A minibinder against an Mrr domain protein, variant by variant

The target was the restriction endonuclease type IV Mrr domain-containing protein from Cnuibacter physcomitrellae, possibly a single domain of it.

Target sequence: MAAGLLSEDDVVRSVMAHLKAGGWTIESFALSHQHGDDIVAVRGMEKLLVEAKGEGSSRVGSRRHGLAFNRNQVRTHVSVAVVRAMQVVSSAHAAAAIALPSNVLHRSEVTRIAVALRMIGVQVFWVAADGSVELQA

Starting binder: NSSSSSSDNAELEAERKSLIERLDKAIARIEALIARLESASSGASSREQRREKIRALRDARDFFREVLEDVREEMREQRRRS

A model of the two together, with the target as the first chain:
């Protein structure tokens, strides 16, 4: 039986499908073993960079493979994604979003900073286990 | 090559130092936004909205500071073990 944990790659793939359905063209993407921004999408003159995180280790052979991230790990991963998105927004060359698994722990950590994210201009995509994607207002 | 623990430690330390630098920059940007809001003149309802914005930015700053403290503690523990 699969553990049901969303990997970072699962999050990337789900968000790409969501963006394509919304009329975006995927200019480039990077999976967990690749370098570069996780998703770069374009739609007309709009450009969007998305930083994605999974909910557990997906690396086969790691000590934590198959284990969900704990609260401290989630906070760190959310912070890493947000910091990158802030850099993108500050450059003024693209819009930025983060993409996270829609679970209680990730939602609770993001809730702490949701108003600030809106003020700074960082968008949030929530990815459900079934692959559906919700943009947070 | 995974044969050297000293090479693994150096890579991990470099990643943590890079994260600390990025967190410091993010915190500095948030503090600059707070300072701009604190220097703005405003009426009573604008003052309430401004206070709410400052509180939200302080919450985000504190969030990043928690991560910063965790990363620094991890580096101290790593150095004690090496």
């Amino acid at each position: 039986m699969a553990a049901g944990l969303l990997s970072e790659d699962d999050v990337v793939r789900s968000v790409m499908a969501h963006l394509k359905a919304g009329g975006w063209t995927i200019e480039s993407f990077a999976l967990s073993h690749q370098h570069g921004d996780d998703i770069v999408a374009v739609r007309g003159m709009e450009k969007l960079l998305v930083e994605a995180k999974g909910e557990g280790s997906s690396r086969v052979g790691s000590r934590r493979h198959g284990l969900a991230f704990n609260r401290n790990q989630v906070r760190t991963h959310v912070s890493v994604a947000v910091v990158r998105a802030m850099q993108v927004v500050s450059s003024a060359h693209a819009a930025a979003a983060i993409a996270l698994p829609s679970n209680v722990l990730h939602r609770s950590e993001v809730t702490r900073i949701a108003v600030a994210l809106r003020m700074i201009g960082v968008q949030v995509f929530w990815v459900a286990a079934d692959g559906s994607v919700e943009l947070q207002a | 090559n995974s044969s050297s623990s000293s090479s693994d430690n150096a890579e991990l330390e470099a990643e943590r130092k890079s994260l600390i630098e990025r967190l410091d920059k993010a915190i500095a940007r948030i503090e600059a936004l707070i300072a701009r809001l604190e220097s703005a003149s405003s009426g009573a309802s604008s003052r309430e909205q401004r206070r709410e914005k400052i509180r939200a930015l302080r919450d985000a700053r504190d969030f990043f500071r928690e991560v910063l403290e965790d990363v620094r503690e991890e580096m101290r523990e790593q150095r004690r073990r090496s």

All structures and outcomes described here were computed with a structural model and remain unverified by experiment.

The first variant combined Leu19Lys, Ala56Glu and Phe63Leu and was predicted to destabilize the complex greatly relative to the starting design, our baseline. Leu19, in the binder's first helix, had rested on target Val80. In the second helix, Ala56 had met target Val115, and Phe63 had lain against Arg75, Val78, Glu109, Arg112 and Ile113. The variant could not be placed reliably, and either the new charges or the missing ring might have been responsible.

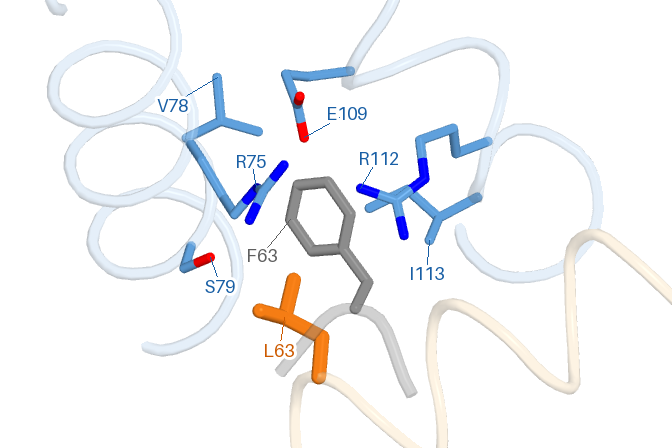
Phe63Leu near target Arg75, Val78, Glu109, Arg112 and Ile113, with the old side chain gray, the new one orange and target residues blue. Here and below, any dashes link polar atoms that lie close in one sampled model; some don't hold up in repeat predictions, and the text doesn't count them.

Leu19Asn alone gave a large predicted loss. Asparagine still reached target Val80, but binder Arg22, Ala26 and Ala60 lost their packing on target Val83, Met86 and Ile113. A polar amide probably made a poor partner for valine, unsettling the wider fit.

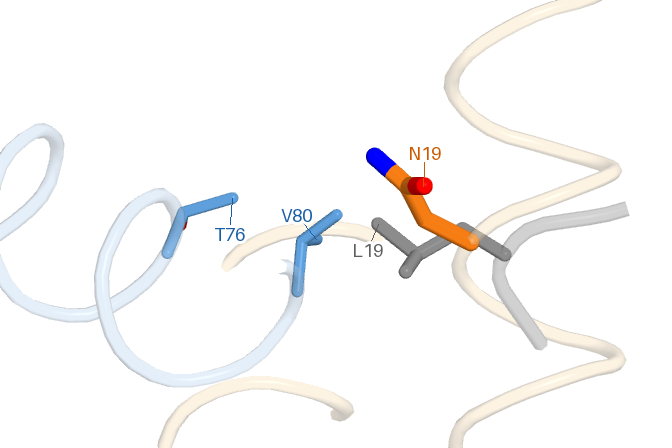
Leu19Asn beside target Thr76 and Val80.

With Leu19Thr, Arg29His and Asp59Glu, the modelled interface deteriorated sharply. Threonine only grazed target Val80, while histidine kept the contact with target Met86 but lacked arginine's hydrogen bond to Ser90. Binder position 59 stayed peripheral, and binder Arg22 came near the like-charged target Arg84. The loss could not be assigned to one mutation.

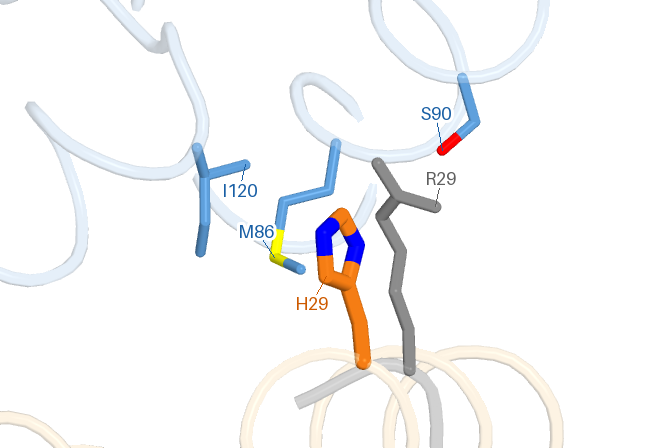
Arg29His with target Met86, Ser90 and Ile120.

Arg22Gln, Ala60Glu and Val67Ala together left predicted affinity about the same. Gln22 had little hold on target Val83, and Ala67 kept target Arg75 but no longer reached Thr76 or Ser79. Glu60 extended from target Ile113 to Ala116, so gains may have offset losses. The baseline stood.

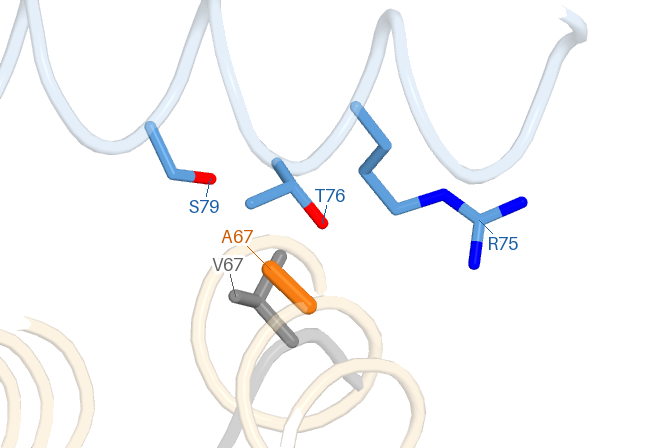
Val67Ala facing target Arg75, Thr76 and Ser79.

Leu33Pro was expected to reduce affinity severely. The leucine had only brushed target Ile120, yet replacing it also cost contacts farther along the binder's first helix, with target Val83, Met86 and Ser90. Proline cannot donate a backbone hydrogen bond and probably distorted that helix.

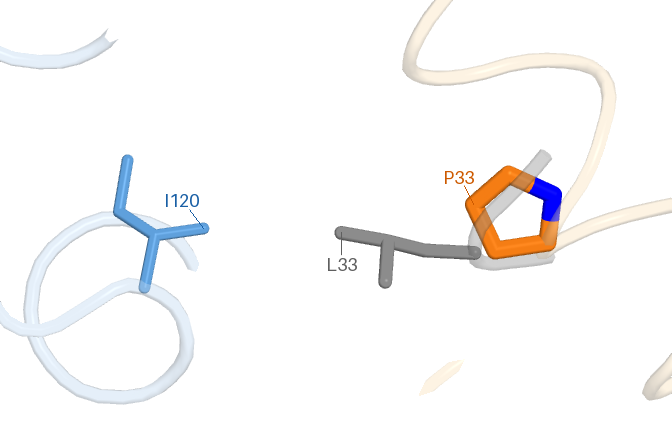
Leu33Pro near target Ile120.

Ala26Ser produced a predicted loss. Both residues sat against target Met86, so the contacts did not explain the result. One possibility was that a hydroxyl is costly to bury beside a nonpolar methionine.

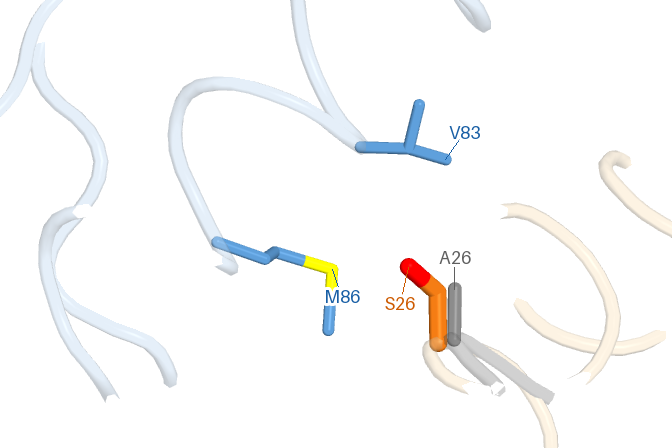
Ala26Ser beside target Val83 and Met86.

Leu57Ile was predicted to destabilize the complex greatly. Leucine had pressed against target Met119 from the binder's second helix, whereas the variant had no dependable binding arrangement. Isoleucine is similarly hydrophobic but branches closer to the backbone, suggesting that shape mattered here.

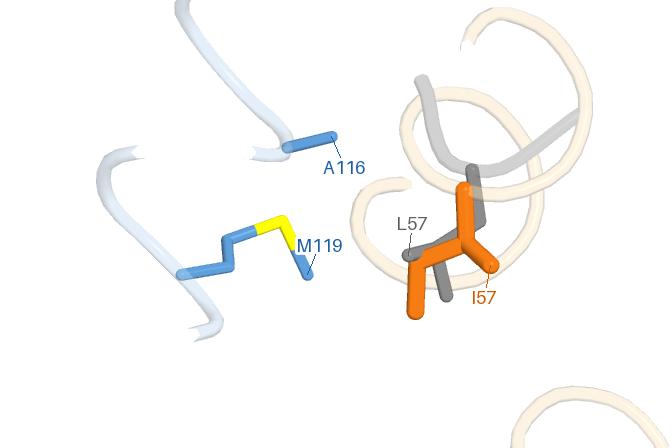
Leu57Ile with target Ala116 and Met119.

With Arg22Gly, the modelled interface improved, and this variant became the baseline. Arginine had leaned on target Val83, which glycine scarcely reached. Instead, binder Leu23 met Val83, Arg29 gained target Ile120, and Ile30 gained target Ala116. The second helix gave up some packing on target Val78, Val83 and Met119. Removing a long, charged side chain may have let the first helix settle more snugly.

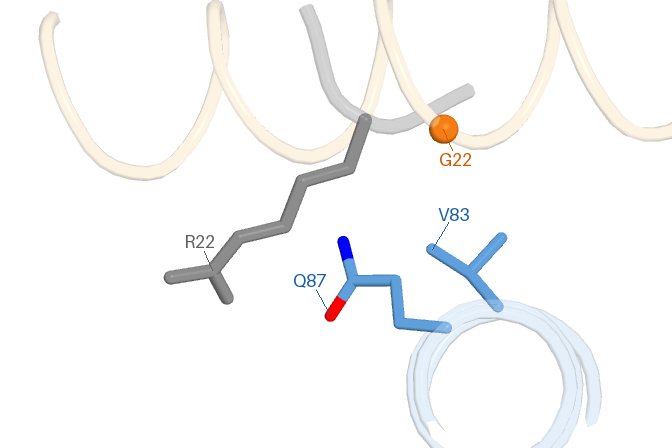
Arg22Gly near target Val83 and Gln87.

Lys25Glu made no appreciable predicted difference and was not kept. Lysine had skimmed target Met86, and glutamate skimmed Gln87. Tolerance of a charge reversal was consistent with a position at the rim of the interface.

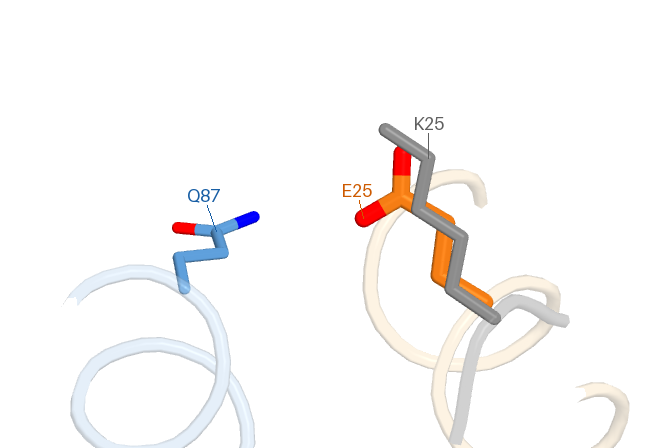
Lys25Glu beside target Gln87.

Ala26Glu was expected to reduce affinity. Glutamate reached target Val83 as well as Met86, and binder Lys53 regained target Met119. However, binder Arg29, Ile30 and Leu33 came away from target Ile120, Ala116 and Met119, respectively. Together with the serine result, this suggested that position 26 preferred a small, nonpolar side chain.

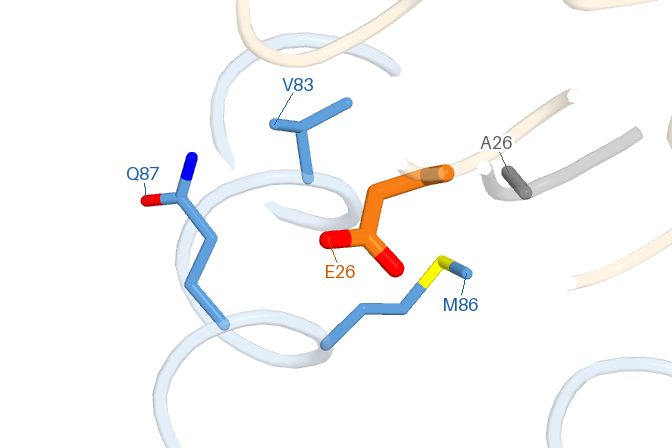
Ala26Glu with target Val83, Met86 and Gln87.

Ser2Asn, Leu68Thr and Asp70Gln together were predicted to stabilize the complex, and all three entered the baseline. Binder positions 2, in a loop, and 68, in the second helix, had no lasting target contact before or after. Asp70 had by now lost its original salt bridge to target Arg75. Gln70 lay against target Asn72 and hydrogen-bonded to its backbone and to Thr76. The longer, neutral amide offered a plausible explanation, although it was not tested alone.

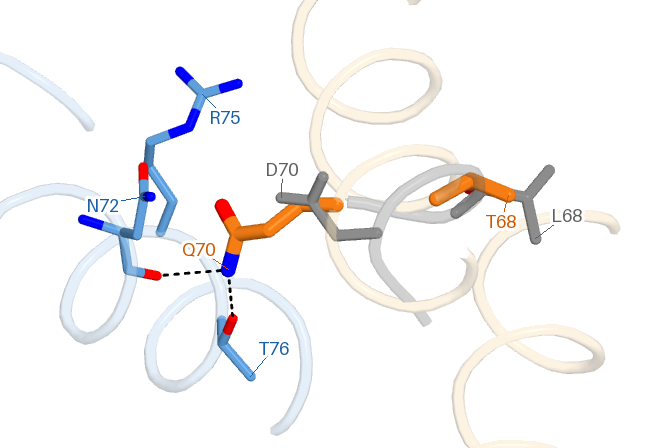
Asp70Gln and Leu68Thr with target Asn72, Arg75 and Thr76.

Leu19Asn, applied to this baseline, gave a predicted loss. Leucine had spanned target Ser79 and Val80, while asparagine kept only Val80. Binder Val67 picked up Ser79, but Arg29 and Phe64 lost target Ile120 and Ile113. Position 19 again appeared to favor leucine's nonpolar bulk.

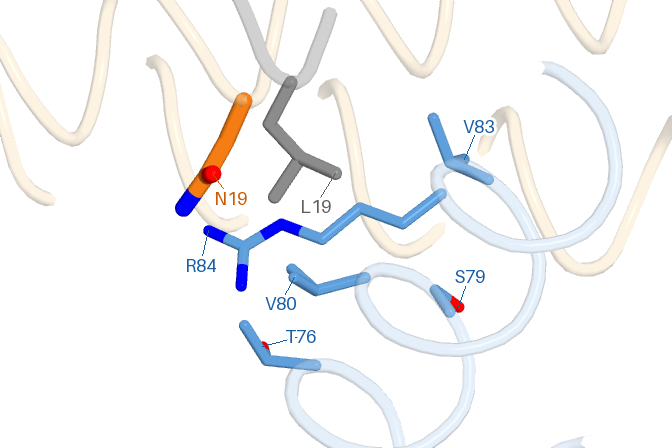
Leu19Asn among target Thr76, Ser79, Val80, Val83 and Arg84.

Gln70Tyr left the predicted stability of the complex essentially unchanged, so glutamine stayed. Tyrosine rested on target Asn72 without the hydrogen bonds to Asn72 and Thr76. Either the ring compensated or those bonds contributed little, a reason for caution in crediting them with the earlier gain.

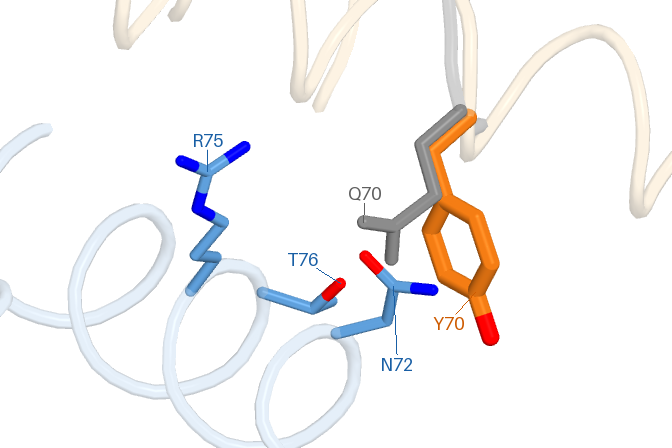
Gln70Tyr near target Asn72, Arg75 and Thr76.

Leu19Ile, Ala26Ser and Ile30Asp led to a large predicted loss. The original residues had met target Ser79 and Val80, Met86, and Ala116, respectively, but the variant found no convincing placement. Serine had already been unfavorable alone, and a charge facing Ala116 may have compounded the problem. The effect of isoleucine at position 19 remained unknown.

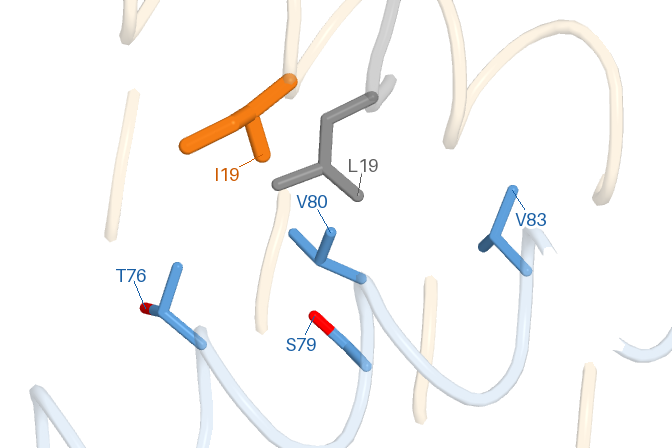
Leu19Ile with target Thr76, Ser79, Val80 and Val83.

With Ala56Val, Ala60Val and Glu66Gly, the modelled interface deteriorated drastically, leaving no trustworthy arrangement. The alanines had fitted against target Val115 and Ile113, and Glu66 had formed salt bridges with target Arg75 and Arg112. Branched valines may have crowded the interface, while glycine removed the charge pairing and could have weakened the helix. These effects could not be separated.

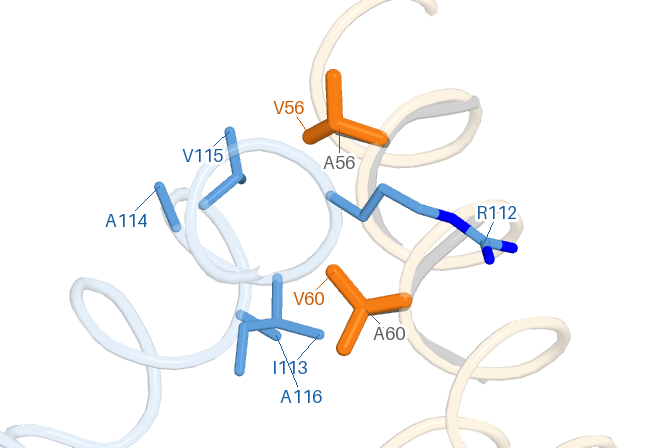
Ala56Val and Ala60Val laid onto the baseline's pose, beside target Arg112, Ile113, Val115 and Ala116.

Asp24Glu, Leu33Met and Arg58Glu were expected to leave affinity much as it was and were not carried forward. Binder positions 24 and 58 stayed clear of the target. Flexible Met33 kept leucine's contact with target Met119 and added Ile120, while binder Arg29 lost Ile120 and Phe64 lost Ile113. The exchange apparently balanced out.

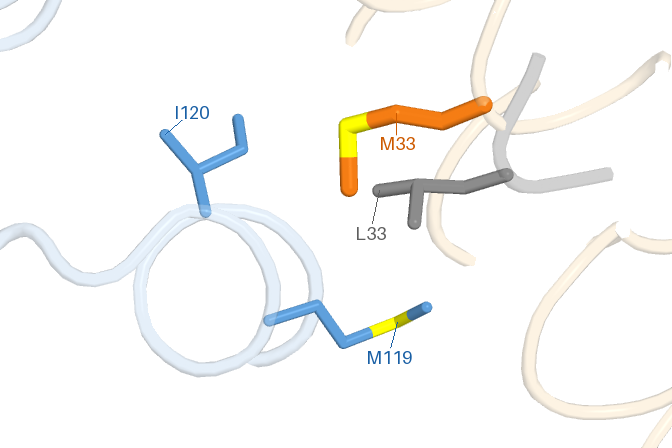
Leu33Met against target Met119 and Ile120.

Gly22Val, Ile30Leu and Ala56Tyr were predicted to destabilize the complex greatly. Val22 made fuller contact with target Val83, Leu30 met target Met86 instead of Ala116, and Tyr56 stayed on target Val115. Binder Phe64 lost target Ile113. The contacts did not clearly explain so large a loss, though added bulk at positions 22 and 56 may have hindered a close fit.

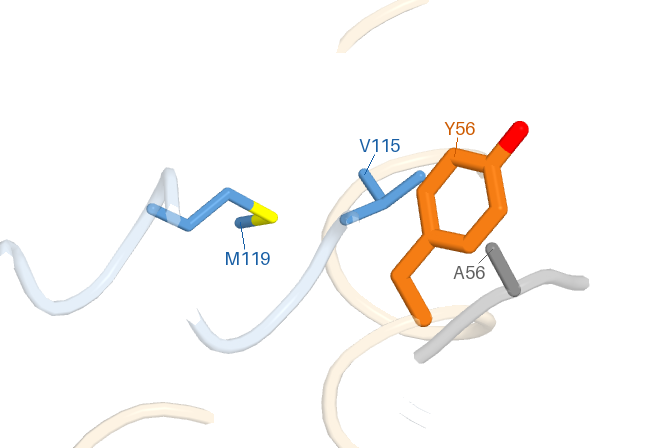
Ala56Tyr near target Val115 and Met119.

The best design overall carried Ser2Asn, Arg22Gly, Leu68Thr and Asp70Gln. It represented a large predicted gain over the start, with a confidently modelled interface.

Final binder: NNSSSSSDNAELEAERKSLIEGLDKAIARIEALIARLESASSGASSREQRREKIRALRDARDFFREVTEQVREEMREQRRRS

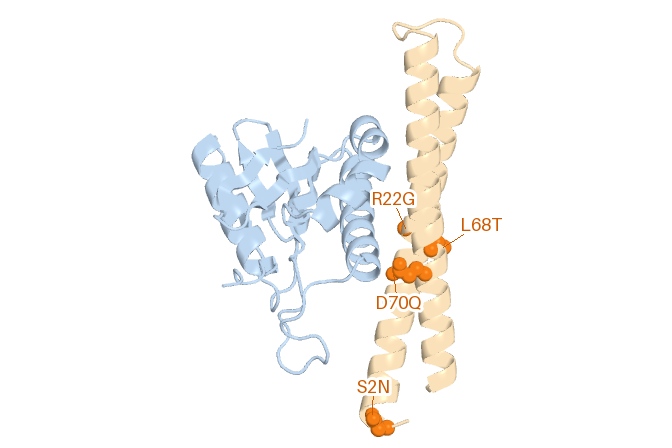
The final complex, with the target pale blue, the binder pale orange and side chains that differ from the start as orange spheres.

The predictions favored two binder helices presenting closely fitted, mostly nonpolar side chains to the target's helices. On the first, they favored Leu19 against target Ser79 and Val80, small Ala26 against Met86, and glycine at 22 with Leu23 covering Val83. Binder Arg29, Ile30 and a leucine or methionine at 33 extended the packing toward target Ala116, Met119 and Ile120.

On the second helix, the clearest preference was for Leu57 against target Met119. The best design also kept Ala56 and Ala60 against target Val115 and Ile113, aromatic Phe63 and Phe64 around Ile113, and acidic Glu66 paired with Arg75 and Arg112, although none of these was tested alone. Glutamine or tyrosine served at binder position 70, beside target Asn72.

The predictions argued against polar residues at binder positions 19 and 26, proline at 33 and isoleucine at 57. Bulk at 22 and 56 and charge at 30 were suspect on the weaker evidence of combined mutations. Throughout, the fit of both helices appeared to matter more than extra contact at any single position.